Side-chain replacements in an antibody Fv against a Rhodococcus opacus serine protease

The surface that this antibody Fv covered on the Rhodococcus opacus serine protease consisted of neighbouring strands rich in small and nonpolar residues, the loops around them and a short stretch of helix. Nothing here rests on binding measurements; every structure and outcome was predicted.

Target sequence: MGLAVPINSTTRQIIAALVSAGRVRRAWLGIAGMQVPLPPKLQGRIGSKTGLQVAGVSPGSPAAEAGLRRGDIMVELDGKPIVTTTAVQRLMVEDAIDRQIEITVWRNGALVDVFARPRELAA

Starting heavy and light chains: VH: EVQLVQSGAEVKKPGASVKVSCKASGYTITRYGMHWVRQAPGQGLEWIGGILPGFELKYYRRKFQGRVTMTADTSTSTVYMELSSLRSEDTAVYYCARMPADWFSLKFYFDYWGQGTLVTVSS VL: DVQVTQSPSSLSASVGDRVTITCRSSQSLYSSDGDNSLSWYLHKPGKAPQLLIYDVSSRASGVPDRFSGSGSGTDFTLTISSLQPEDFATYYCLQQYFFTATFGQGTKVEIK

Here is the predicted structure of the unmutated complex.
């Protein structure tokens, strides 16, 4: 059962407070991301004009262990298109914790699949 | 309470370097970004760059690329900005500013600011 | 590099006036569901800048509700619905474009 709550600057602050209070469990990958435009030819293949660039990877994180690298452009996670950080946040719910999730990135001119196992987001 | 306390005023000669410190308290610096902004006399605010220590990520405005270095010491909760090859036009008040960086977002806005450090470059 | 232009550069207004400041950028990735960031700051001489509005329209903690932000694309607005004596300051917008940010040149608001 999913909770249909808009993810924006206000609700992100509320979610962070609930995680800190132990009221809700969230999954964590350990990336810092930024939305970027996709090359036009890739846009047609993916069905999106944008993807999420991996700007940073926290050392020792699930993303680091999965082999995500700075400069990767994430276009799909767990079978869902990724166009924003909000799209990742919506998928990083309790049932993603410790589950192997496929992530597709654009790297060096090719699509590459990696597999990550998100951890619980610590308070 | 979050506090950012900067090092004291500096007087430098052209060609020298300056290293300004920003000591953070009331939060964990690996969970946030730290940016630097300056204001030269009679001028507006100018963004210099930022660092996300928890993601080993740094980014500098193009005009400062090659002259600025930002570092963090997590054991002392201190971020540093070093500006080299100083010129008279680098005379300014330099501010450190905290960027909220929830676990998945790179939105540049600054919620807490240091008190400012005057750097004077003169012969 | 993104060009960011504020208007007006300065204005004089009376207590109680509605004040509107605009910020226009040469580039924008903003969309209603995107990760763009545009923020507004108040800066008084001798003090650190203070965040007023983040993420286009979200009011920072402790900021009075007379301050509001709006806009999209390349055009953004800060509105002060009823100017108060303490609102005398210089106002700056900050536009993010990827891993860079650019302040507008500032708008000085003077109380008549």
């Amino acid at each position: 059962m999913g909770l249909a709550v808009p993810i924006n600057s206000t609700t992100r602050q509320i979610i962070a407070a609930l995680v800190s209070a132990g009221r809700v469990r969230r999954a964590w990958l350990g990336i810092a991301g930024m939305q970027v435009p996709l090359p036009p030819k890739l846009q047609g293949r993916i069905g999106s004009k944008t993807g999420l660039q991996v700007a940073g990877v926290s050392p020792g994180s699930p993303a680091a262990e999965a082999g995500l690298r700075r400069g990767d452009i994430m276009v799909e996670l767990d079978g869902k298109p990724i166009v924003t950080t909000t799209a990742v946040q919506r998928l990083m719910v309790e049932d993603a914790i410790d589950r192997q999730i496929e992530i597709t990135v654009w790297r060096n001119g090719a699509l590459v699949d990696v597999f990550a196992r998100p951890r619980e987001l610590a308070a | 309470e979050v506090q950012l306390v900067q090092s004291g005023a500096e007087v430098k000669k052209p060609g020298a370097s300056v290293k300004v410190s920003c000591k953070a308290s009331g939060y964990t610096i690996t969970r946030y970004g730290m940016h630097w902004v300056r204001q030269a006399p009679g001028q507006g605010l100018e963004w210099i760059g930022g660092i996300l220590p928890g993601f080993e990520l740094k980014y500098y405005r193009r005009k400062f690329q090659g002259r600025v270095t930002m570092t963090a010491d997590t054991s002392t909760s201190t971020v540093y900005m070093e500006l080299s090859s100083l010129r008279s036009e680098d005379t300014a008040v330099y501010y450190c500013a905290r960027m909220p960086a929830d676990w998945f977002s790179l939105k540049f806005y600054f919620d807490y600011w240091g008190q400012g450090t005057l750097v004077t470059v003169s012969s | 590099d993104v060009q960011v232009t504020q208007s007006p550069s300065s204005l004089s207004a009376s207590v109680g006036d509605r004040v509107t400041i605009t910020c226009r950028s040469s580039q924008s990735l903003y969309s209603s569901d995107g990760d763009n960031s545009l923020s507004w700051y108040l800066h008084k001489p001798g003090k650190a800048p203070q965040l007023l509005i983040y993420d286009v329209s979200s009011r920072a903690s402790g900021v009075p509700d007379r301050f509001s932000g709006s806009g999209s694309g390349t055009d953004f607005t800060l509105t002060i619905s009823s100017l108060q004596p303490e609102d005398f300051a210089t106002y700056y917008c900050l536009q993010q474009y990827f891993f860079t940010a650019t302040f507008g040149q500032g708008t000085k608001v003077e109380i008549k």

Numbering is sequential along each chain, not by an antibody scheme, and residues without a chain label belong to the protease. At the start, heavy-chain Phe55 in CDR-H2 lay across Ile31, Ala32, Gly56, Val57 and Ser58. CDR-H3 reached Ala32, Met34, Gln89 and Leu121, while light-chain Phe98 and Phe99 in CDR-L3 gathered around Met34. Each round altered the best design so far, called the template.

Round 1. Heavy-chain Phe55→His gave a poorer predicted binder. The phenyl ring had covered the patch around Ala32 and Gly56, whereas the histidine variant could not be placed reliably. A smaller, more polar ring probably suited this surface less well.

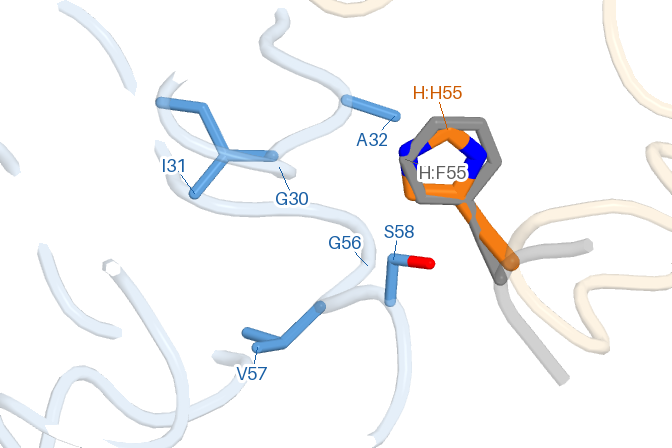
Heavy-chain Phe55→His beside Ile31, Ala32, Gly56 and Val57, with the old side chain gray, the new one orange and target residues blue. These views use one predicted model apiece and draw its polar contacts as dashes; some don't hold up in repeat predictions, and the text doesn't count them.

Round 2. Heavy-chain Lys107→Asp left predicted binding about the same and was not kept. In CDR-H3, a like-charge approach to Arg12 became a salt bridge, but light-chain Asp35 lost its hydrogen bond to Thr85, which may have offset the gain.

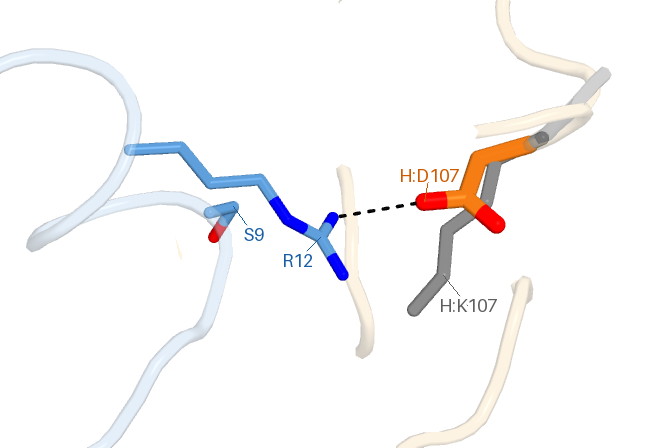
Heavy-chain Lys107→Asp near Ser9 and Arg12.

Round 3. Heavy-chain Asp102→Ser + Ser105→Asn was expected neither to help nor to hurt, so the template stood. Both original CDR-H3 residues had only grazed Arg12. The new serine found no lasting partner and the asparagine rested on Thr85, while heavy-chain Trp103 let go of Gln89 and light-chain Asp35 lost its Thr85 bond.

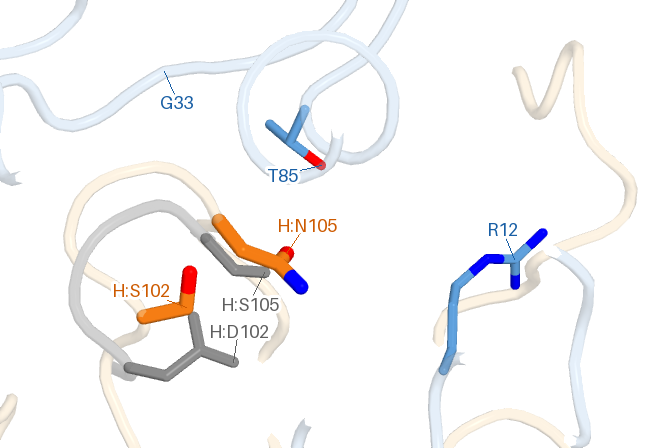
Heavy-chain Asp102→Ser + Ser105→Asn with Arg12, Gly33 and Thr85.

Round 4. Heavy-chain Ala101→Tyr produced a better predicted binder, which became the template. The alanine had made no steady contact; the tyrosine lay against Ala32 and hydrogen-bonded to the Ile31 backbone. Further along CDR-H3, heavy-chain Asp102 gained a bond from its backbone to Gln89, and heavy-chain Phe104 reached Leu29. These gains apparently outweighed the loss of light-chain hydrogen bonds to Ser9 and Gln13.

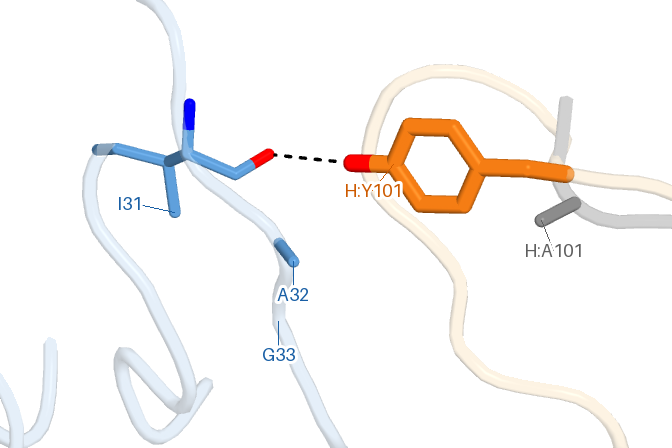
Heavy-chain Ala101→Tyr next to Ile31, Ala32 and Gly33.

Round 5. On this template, heavy-chain Phe55→His was expected to hurt badly. The phenylalanine had by now added Gly30 to its contacts, and histidine again left no trustworthy model of the complex. The added CDR-H3 contacts evidently could not compensate.

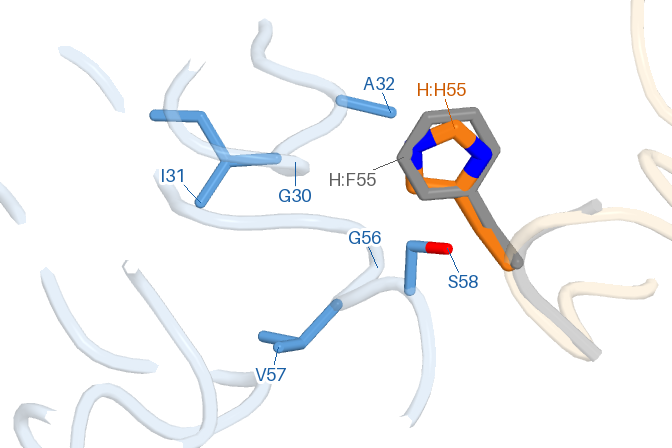
Heavy-chain Phe55→His with Gly30 to Ala32 and Gly56 to Ser58.

Round 6. With heavy-chain Glu56→Leu + Phe104→Asn, the Fv was a far poorer predicted binder. The glutamate had merely brushed Pro59, but the phenylalanine had nestled among Leu29, Ile31, Val88, Gln89 and Met92. The variant had no dependable placement. A small polar amide facing that largely hydrophobic pocket was the likelier cause, although the two replacements were not separated.

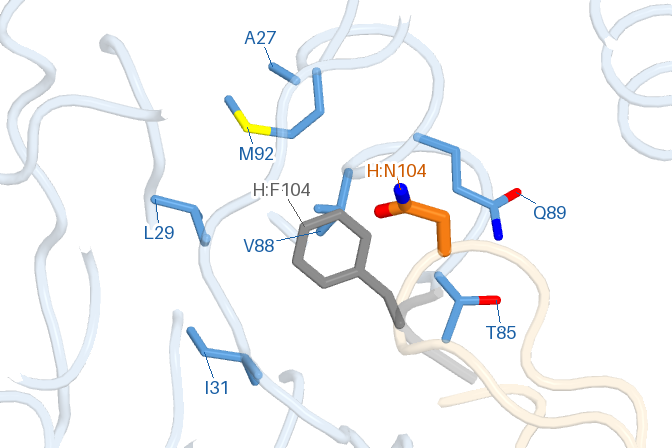
Heavy-chain Phe104→Asn, laid onto the earlier design's pose, among Leu29, Ile31, Val88, Gln89 and Met92.

Round 7. Heavy-chain Phe55→Tyr + Trp103→Glu was expected to help greatly, and both were carried forward. The tyrosine kept the old ring's packing and added a hydrogen bond to the Ile31 backbone. The tryptophan had leaned on Arg26, Gln89, Met92 and Leu121 and bonded to the Ala27 backbone. The glutamate instead hydrogen-bonded to the backbone of Leu29, Gly30 and Ile31, lay along Leu29 and Ile31, and paired its main chain with Gly33. Consecutive backbone NH groups make a classic carboxylate site, which may explain why an acid suited these nonpolar residues. Heavy-chain Asp102 also gained a salt bridge to Arg26. Neither replacement could be credited alone.

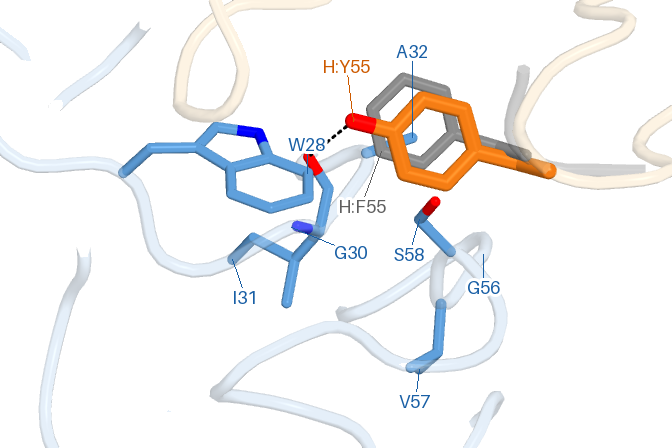
Heavy-chain Phe55→Tyr against Gly30, Ile31, Ala32 and Gly56 to Ser58.

Round 8. Predicted binding was poorer after heavy-chain Phe104→Gly. The ring had filled its pocket, which now included Leu52, and glycine scarcely reached the walls. The Arg26 salt bridge went too. As a single replacement, this showed more directly that the side chain mattered, presumably by burying nonpolar surface.

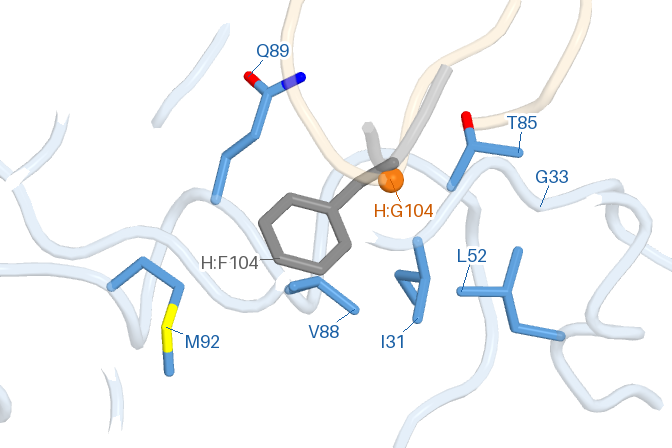
Heavy-chain Phe104→Gly amid Ile31, Leu52, Val88, Gln89 and Met92.

Round 9. Heavy-chain Ser105→His + Leu106→Phe was expected to hurt. The histidine met Arg12, where the serine had made only glancing contacts elsewhere. The phenylalanine held on to Met34 but lost the leucine's packing and main-chain hydrogen bond with Gly33. The added bulk may have eased CDR-H3 off the strand.

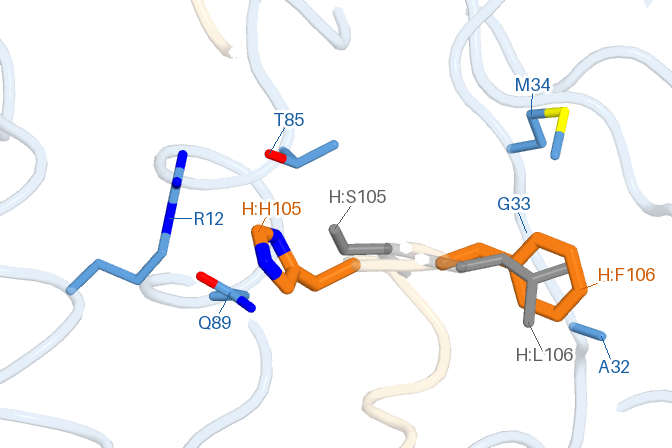
Heavy-chain Ser105→His + Leu106→Phe near Arg12, Gly33, Met34 and Thr85.

Round 10. Heavy-chain Asp102→Glu + light-chain Phe99→Asn made a poorer predicted binder. The longer acid preserved the Arg26 salt bridge but gave up Gln89, and the asparagine touched Met34 without reaching Ala55 as the ring had. Either loss could have been responsible.

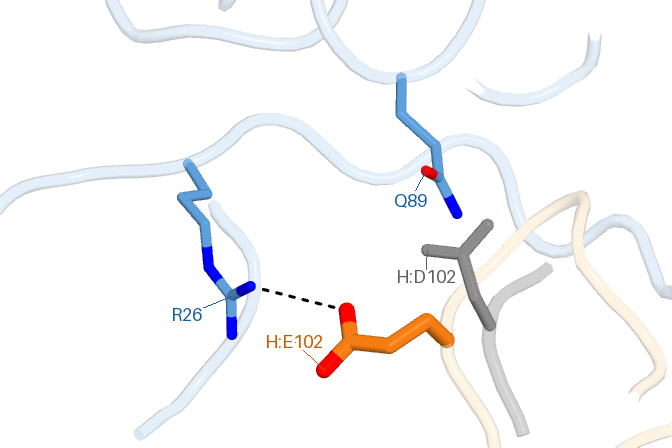
Heavy-chain Asp102→Glu with Arg26 and Gln89.

Round 11. The pair heavy-chain Glu103→Asp + light-chain Tyr30→Leu was expected to hurt. The aspartate still bonded to the backbone from Leu29 to Ile31, but it traded packing against Leu29 and Ile31 for Trp28 and lost the main-chain bond to Gly33. In CDR-L1, the leucine contacted Pro37, whereas the tyrosine had skimmed Thr50, and light-chain Asp33 lost a hydrogen bond to Thr85.

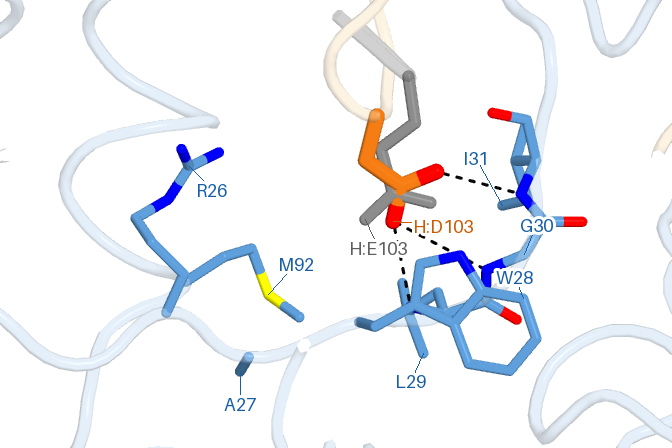
Heavy-chain Glu103→Asp alongside Trp28, Leu29, Gly30 and Ile31.

Round 12. Heavy-chain Leu57→Met made little difference to predicted binding and was not retained. The methionine extended the leucine's Ala55 contact to Gly56, seemingly too small an addition to matter.

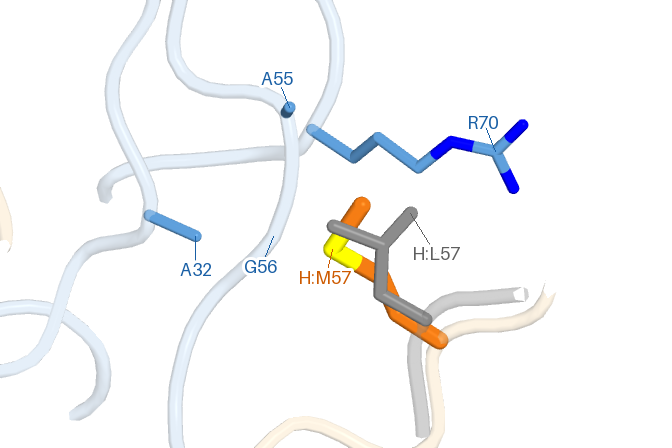
Heavy-chain Leu57→Met by Ala55 and Gly56.

Round 13. Combining heavy-chain Glu103→Asp + light-chain Phe99→Leu yielded a poorer predicted binder. The aspartate again moved to Trp28, this time also losing the hydrogen bonds from Leu29 to Ile31, and the leucine kept Met34 but not Ala55. Together with round 11, this suggested that aspartate was one methylene too short, though it was never tested alone.

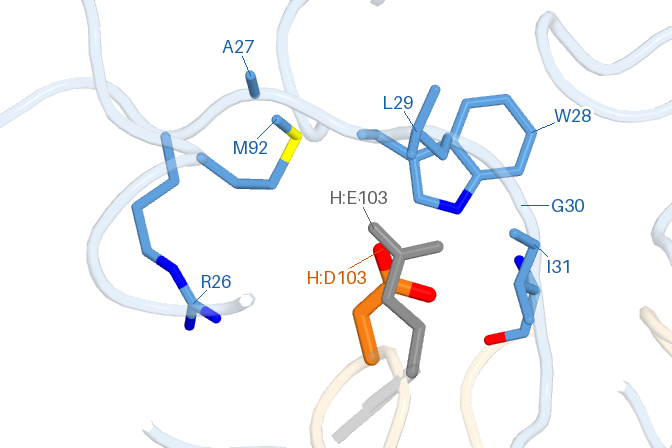
Heavy-chain Glu103→Asp with Arg26 to Ile31 and Met92.

Round 14. Heavy-chain Leu57→Thr + Lys107→Arg was predicted to be about neutral, leaving the template unchanged. The threonine exchanged packing against Ala55 for a hydrogen bond to its backbone. The lysine had no steady partner in this template, and the arginine brought a positive charge close to Arg12 without evident net cost.

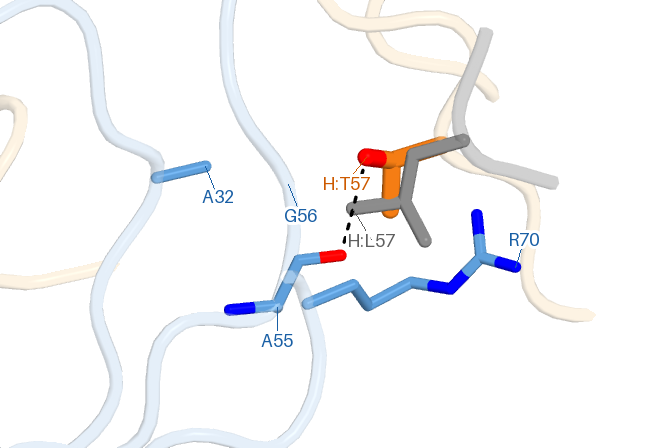
Heavy-chain Leu57→Thr near Ala32, Ala55, Gly56 and Arg70.

Round 15. Heavy-chain Tyr55→Met + light-chain Ser32→Thr was expected to help, and both were kept. The methionine covered the same residues as the tyrosine without its bond to Ile31, and the threonine preserved the serine's hydrogen bond to Gln35. Heavy-chain Asp102 lost its Arg26 salt bridge. The contacts did not explain the improvement.

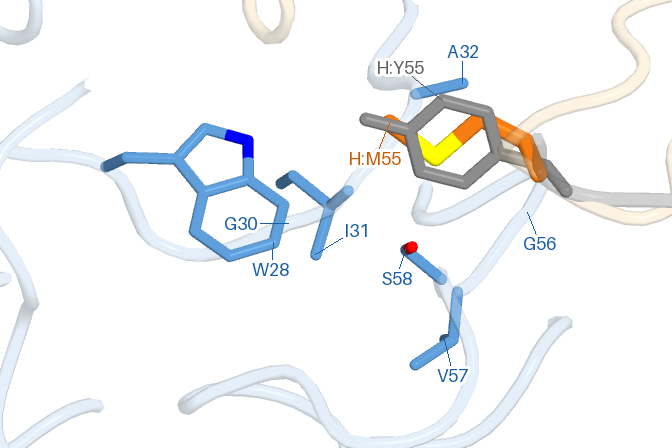
Heavy-chain Tyr55→Met beside Gly30 to Ala32 and Gly56 to Ser58.

The round 15 design was the best overall and a far better predicted binder than the start. It carried heavy-chain Phe55→Met + Ala101→Tyr + Trp103→Glu and light-chain Ser32→Thr, and its interface was modelled with confidence.

Final heavy and light chains: VH: EVQLVQSGAEVKKPGASVKVSCKASGYTITRYGMHWVRQAPGQGLEWIGGILPGMELKYYRRKFQGRVTMTADTSTSTVYMELSSLRSEDTAVYYCARMPYDEFSLKFYFDYWGQGTLVTVSS VL: DVQVTQSPSSLSASVGDRVTITCRSSQSLYSTDGDNSLSWYLHKPGKAPQLLIYDVSSRASGVPDRFSGSGSGTDFTLTISSLQPEDFATYYCLQQYFFTATFGQGTKVEIK

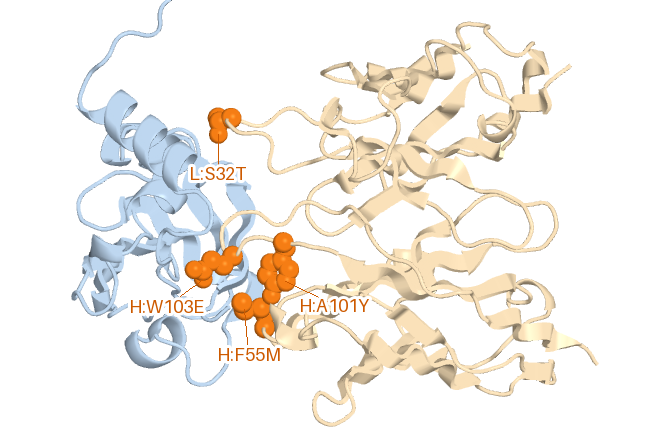
The final complex, with the target pale blue, the binder pale orange and side chains that differ from the start as orange spheres.

The predictions favored an interface centred on the protease segment from Leu29 to Met34. At heavy-chain 55 they favored a sizeable, mostly nonpolar side chain, which did not have to be aromatic. Glutamate suited heavy-chain 103, where it met exposed backbone, and phenylalanine suited heavy-chain 104, in the pocket between strands and helix. Tyrosine was preferred to alanine at heavy-chain 101, although its direct contacts did not persist in the final model. Heavy-chain Asp102 and Leu106 and light-chain Phe99 seemed worth keeping, on the evidence of paired replacements only.

The predictions disfavored histidine at heavy-chain 55 and loss of the large side chain at heavy-chain 104, and, less certainly, a shorter acid at heavy-chain 103 or more bulk at heavy-chain 105 and 106. Varying heavy-chain 57 or pairing a charge with Arg12 brought no predicted gain.